The binder covered a surface of the PID domain of the Caenorhabditis elegans Fe65 homolog where strands lie beside helices, and where hydrophobic side chains mix with charged ones, many of them arginines.

Target sequence: VRFAVRSLGWTDISEDELTAEKSSRAVNRAIVDLTTRSDIDSIPKWGDGRELIMELDDNELALLDPDSMNVIHSERIQAIRVWGVGRDNGRDFAYVSRDRGTRRFMCHVFRCDTSAKTIANTLRDIC

Starting minibinder, 63 residues: SPDGKLFAVMRKGKAMFFDTVEEVEKVLRKYIKDEKEREALIVIFREMSKNGWFFMKIDLNDQ

Every structure and binding effect described here was predicted by computation, and none was measured.

## Trial 1

The binder received tyrosine in place of Leu41, threonine in place of Trp53 and tyrosine in place of Phe54. Helical Leu41 had touched target Arg81 and Phe105. In a loop, Trp53 had nestled among target Ile31, Gly84 to Gly86 and Asp92 to Ala94, while Phe54 lay along Val85 to Arg87.

The variant came out behind the start in the prediction. The binder shifted, and Thr53 took over its neighbour's backbone bond to target Val85. Emptying the tryptophan's pocket plausibly hurt, though no swap was isolated.

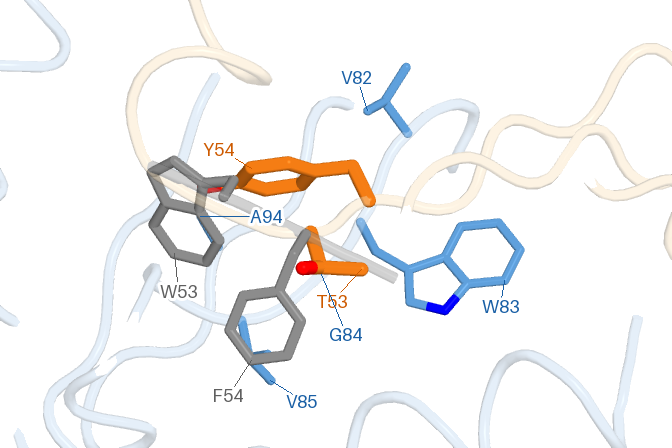
Threonine in place of Trp53 and tyrosine in place of Phe54 (old gray, new orange, old binder overlaid), near target Val82 to Val85 (blue). Dashes in these pictures mark polar contacts in a single prediction; the text follows the consensus of the predictions, so the two can differ.

## Trial 2

Next came threonine in place of Val43, tryptophan in place of Asn51 and histidine in place of Gly52. On the binder's second helix, Val43 had touched target Ser23 and Asn51 had hydrogen-bonded to Asn28, while loop residue Gly52 grazed Arg87.

This set also came out behind in the prediction. In a shifted pose, Trp51 reached target Ile31, Val85 and Ala94 while Trp53 lost Ile31, suggesting that the tryptophans competed for one pocket.

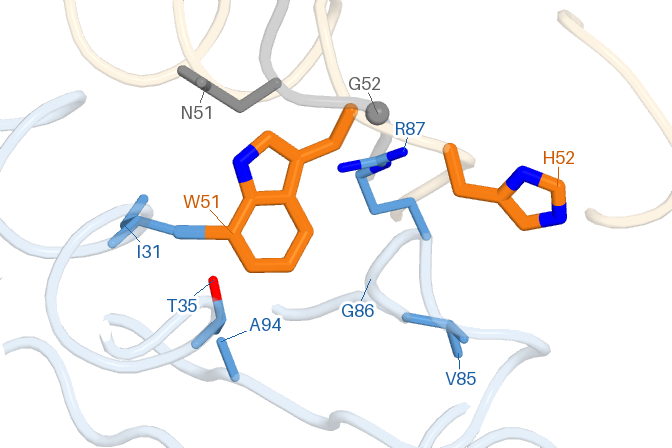
Tryptophan in place of Asn51 and histidine in place of Gly52, overlaid near target Ile31, Thr35 and Val85.

## Trial 3

Glutamine went in place of Asp34, a binder loop residue that had formed a salt bridge with target Arg103 but sat near the negative Glu15.

The swap came out ahead in the prediction and was kept. Gln34 made no lasting contact, so relief from repulsion may have outweighed the lost bridge.

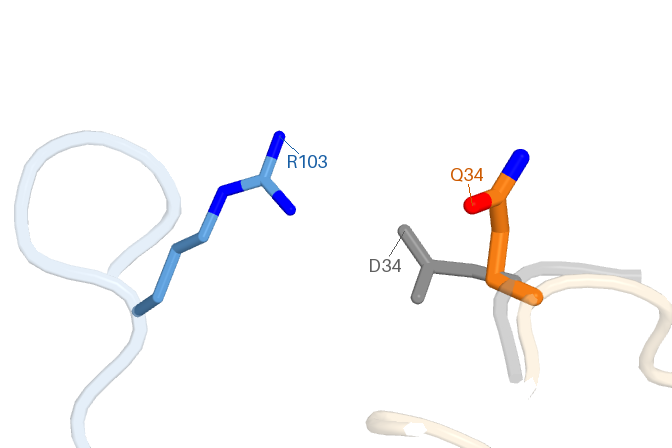
Glutamine in place of Asp34, with target Arg103.

## Trial 4

The binder's third strand took alanine in place of Ile58, which had rested against target Val82.

In the prediction, alanine came out behind the best design so far. It only brushed target Arg81 and Val82, probably because a methyl group cannot match isoleucine's reach.

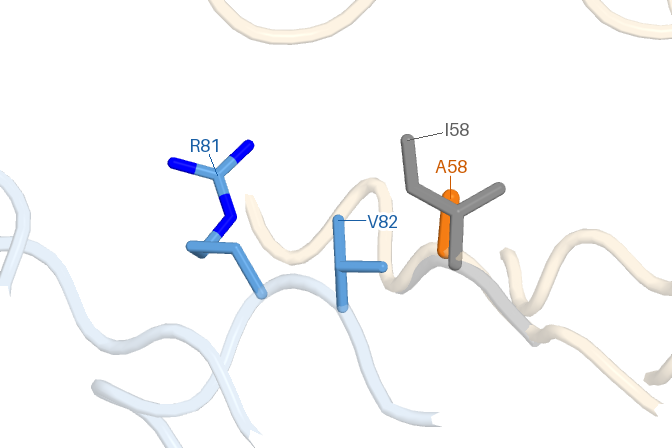
Alanine in place of Ile58, beside target Arg81 and Val82.

## Trial 5

The same contact with target Val82 was altered by glutamate in place of Ile58.

This variant came out far behind in the prediction, and no reliable bound arrangement emerged. A charge beside a hydrophobic side chain may have been costly, but there were no contacts to confirm it.

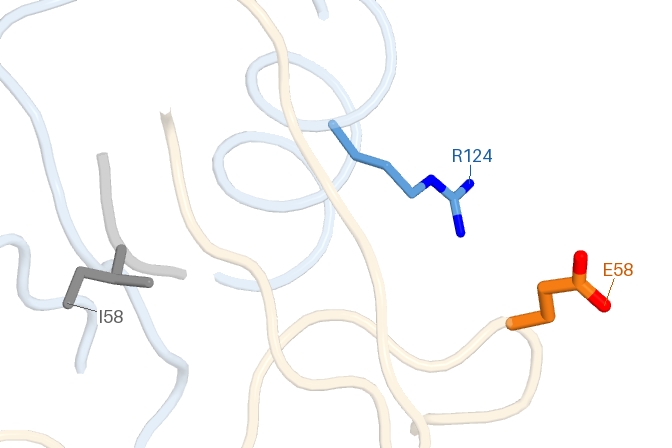
Glutamate in place of Ile58, overlaid, with target Arg124.

## Trial 6

This trial combined aspartate in place of Gln34, serine in place of Lys57 and asparagine in place of Asp59. Gln34 had lacked a steady partner. On the third strand, Lys57 had paired backbones with target Trp83 and leaned on Arg124, while Asp59 paired with Arg81.

Together they came out ahead in the prediction, and all were carried forward. The backbone pairing held, Ser57 hydrogen-bonded to target Arg124, Asn59 added a bond to the Ile80 backbone, and Asp34 regained its earlier contacts. Removing a positive charge beside an arginine may have helped, though the credit cannot be divided.

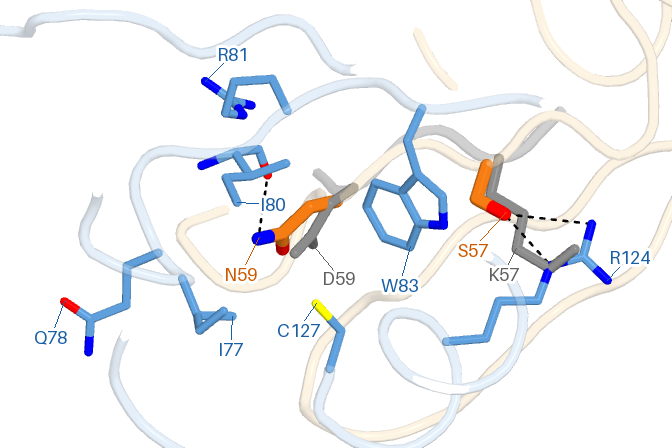
Serine in place of Lys57 and asparagine in place of Asp59, near target Ile80, Arg81, Trp83 and Arg124.

## Trial 7

Asparagine was put in place of Met56, a binder loop residue with a backbone hydrogen bond to target Arg124.

The prediction came out about level, and methionine stayed. Asn56 only skimmed target Trp83 to Val85 and Arg124, so contacts gained elsewhere perhaps offset the losses.

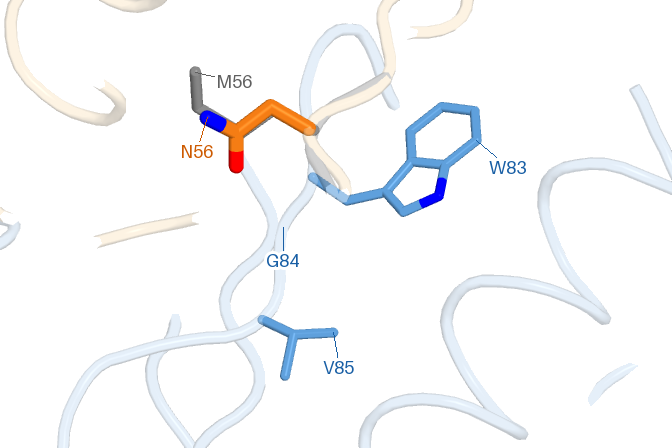
Asparagine in place of Met56, beside target Trp83, Gly84 and Val85.

## Trial 8

The binder next carried tryptophan in place of Ile58, the strand neighbour of target Val82.

It came out behind in the prediction. Trp58 still touched Val82, but binder Ile44 lost that same partner and Leu41 lost target Arg81. The bulky ring may have disturbed the helix's fit.

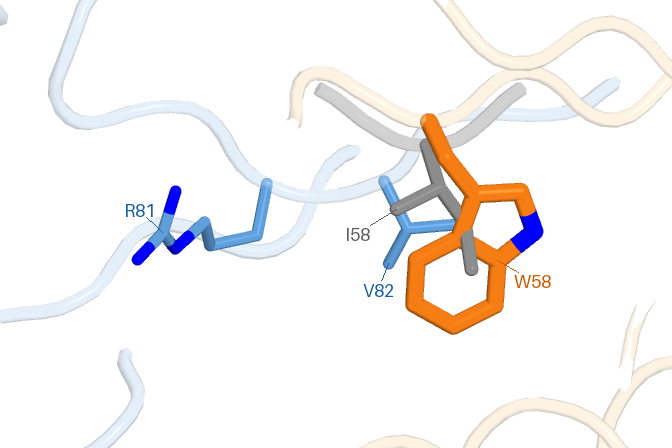
Tryptophan in place of Ile58, with target Arg81 and Val82.

## Trial 9

Aspartate went in place of Phe54, the binder loop residue lying along target Val85, Gly86 and Arg87.

Coming out ahead in the prediction, this became the best design so far. Asp54 kept the backbone bond to Val85 and formed a salt bridge with Arg87, which also gained backbone hydrogen bonds with binder Ser49 and Trp53. An opposite charge apparently suited that arginine better than a ring.

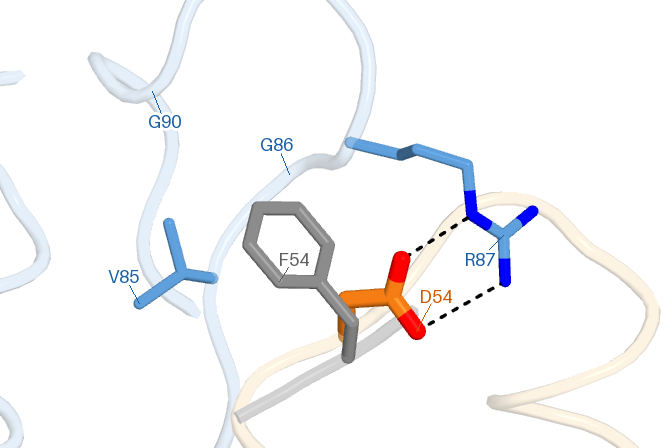
Aspartate in place of Phe54, near target Val85, Gly86 and Arg87.

## Trial 10

One position along, the swap was glutamate in place of Phe55, whose ring had covered target Val85, Lys117, Ala120, Asn121 and Arg124.

The two came out roughly even in the prediction, so phenylalanine remained. Glu55 formed a salt bridge with Lys117, which seemingly compensated for the lost packing.

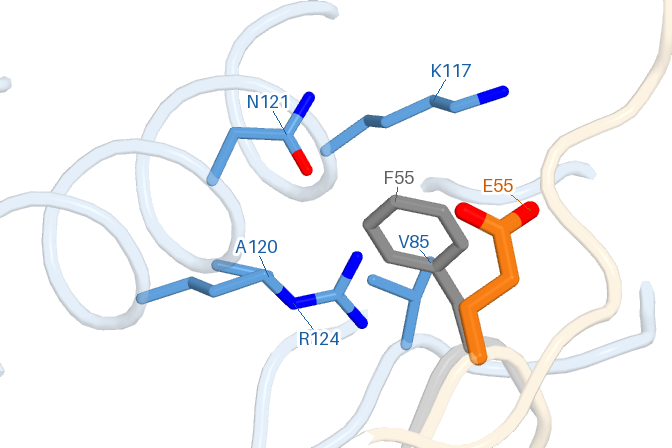
Glutamate in place of Phe55, among target Val85, Lys117 and Arg124.

## Trial 11

The binder took proline in place of Leu6, tyrosine in place of Phe17 and alanine in place of Ile58. Loop residue Leu6 had made a backbone hydrogen bond with target Arg124, which Phe17 grazed from the second strand. Ile58 had touched target Val82.

The trio came out ahead in the prediction and was adopted. Pro6 and Tyr17 behaved like their predecessors, Ala58 made only faint contact, and binder Asn51 recovered its bond to target Asn28. These contacts hardly explain the gain. Alanine alone had fallen behind in trial 4, so its cost was presumably outweighed or depended on its surroundings.

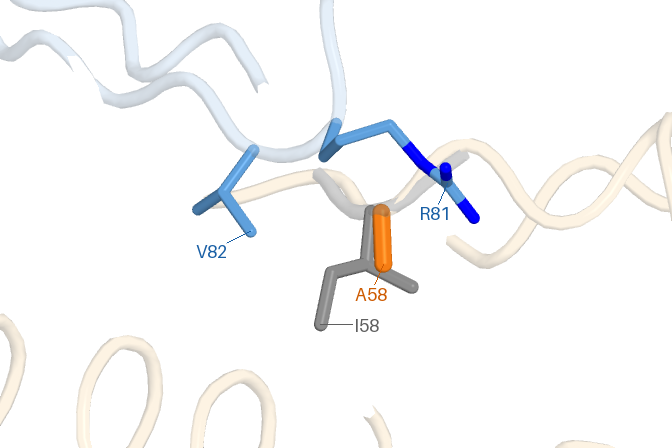
Alanine in place of Ile58, near target Arg81 and Val82.

## Trial 12

Tryptophan was tried in place of Pro6, which had held the backbone bond with target Arg124.

The prediction had it come out behind. Trp6 found no stable partner, and binder Ala8 and Phe55 also lost Arg124, suggesting a loosened fit around that arginine.

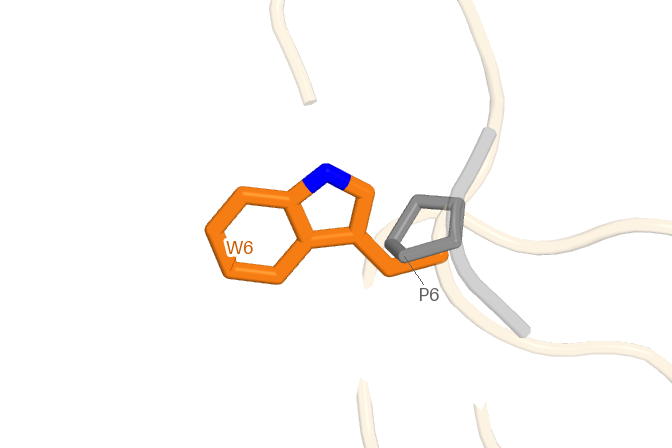
Tryptophan in place of Pro6, with no target residue near enough to draw.

## Trial 13

This variant had alanine in place of Trp53, methionine in place of Ser57 and lysine in place of Ala58. Trp53 had filled the pocket by target Ile31 and Ala94, Ser57 had bonded to target Trp83 and Arg124, and Ala58 had brushed Arg81 and Val82.

It came out far behind in the prediction. Ala53 lost most of the pocket contacts, Met57 moved onto target Val82, and Lys58 paired backbones with Arg81. Both the vacant pocket and an apparent slip in strand pairing could have contributed.

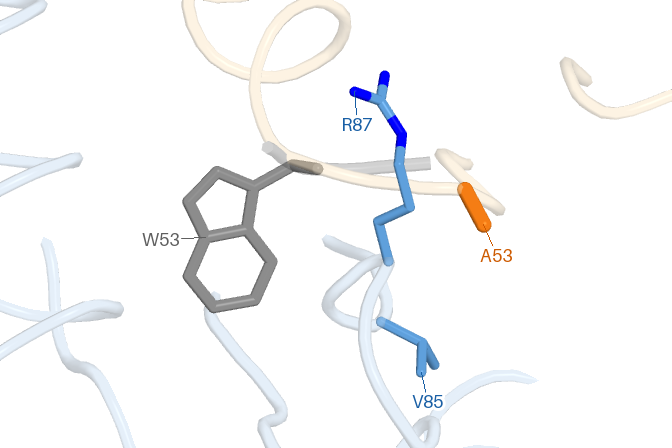
Alanine in place of Trp53, overlaid near target Val85 and Arg87.

## Trial 14

The swaps were phenylalanine in place of Trp53, tyrosine in place of Phe55 and alanine in place of Ser57. Trp53 had occupied its pocket, Phe55 had spanned target Val85 and the helix bearing Asn121, and Ser57 had bonded to Trp83 and Arg124.

The result was about level in the prediction, and none was kept. Phe53 retained much of the pocket, Tyr55 hydrogen-bonded to target Asn121 and Arg124, and Ala57 preserved the pairing with Trp83. A smaller ring may suffice in the pocket, although tyrosine could have masked a loss.

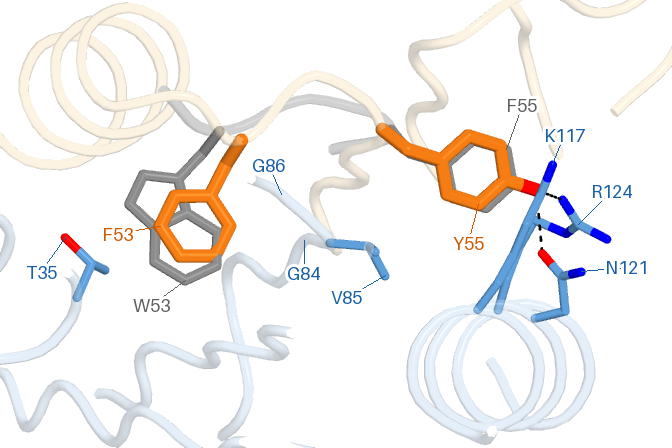
Phenylalanine in place of Trp53 and tyrosine in place of Phe55, with target Thr35, Val85, Asn121 and Arg124.

## Trial 15

Glycine alone went in place of Trp53, whose contacts had included target Ile31, Thr35, Phe93, Ala94 and Val109.

Glycine came out behind in the prediction. It merely grazed target Arg87, and binder Val43 lost its contacts too. The ring likely anchored the loop, though glycine's flexibility may also have mattered.

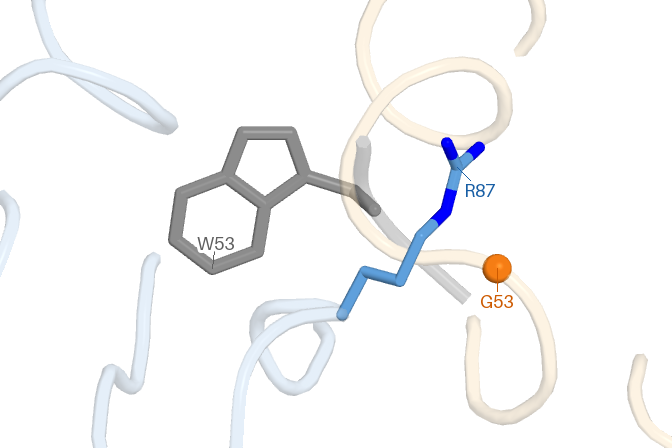
Glycine in place of Trp53, overlaid beside target Arg87.

## What the target wants

The best design overall came from trial 11 and was far ahead of the start in the prediction. It differed by Pro6, Tyr17, Asp54, Ser57, Ala58 and Asn59.

Final sequence: SPDGKPFAVMRKGKAMYFDTVEEVEKVLRKYIKDEKEREALIVIFREMSKNGWDFMSANLNDQ

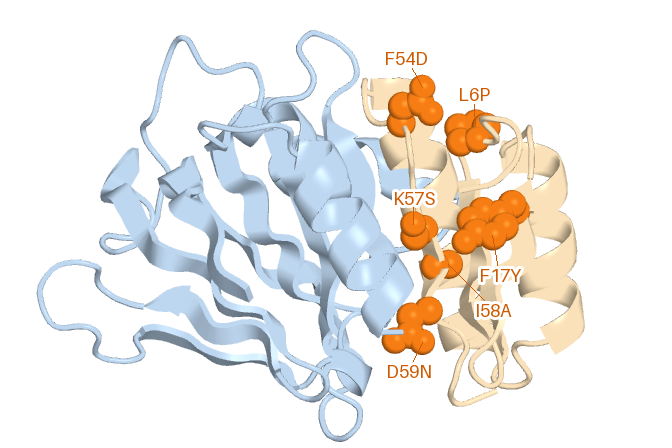
The final complex, target pale blue and binder pale orange, with side chains changed from the start as orange spheres.

The predictions favored an aromatic ring at binder position 53, filling the pocket by target Ile31 and Ala94, and aspartate at 54, facing Arg87. Position 55 accepted either a ring or an acid paired with target Lys117. Binder positions 57 and 59 paired backbones with target Trp83 and Arg81, and neutral polar side chains were favored there as part of a combination. On the binder's helix, hydrophobic Ala40, Leu41, Ile44 and Met48 covered target Leu18, Phe105, Val96 and Ile31, while Glu37 met Arg81 and Arg98.

The predictions disfavored emptying the pocket, tryptophan at binder position 6, and glutamate or tryptophan at 58, where alanine came out ahead only alongside other swaps. Less certainly, they also argued against crowding the pocket with a second large ring.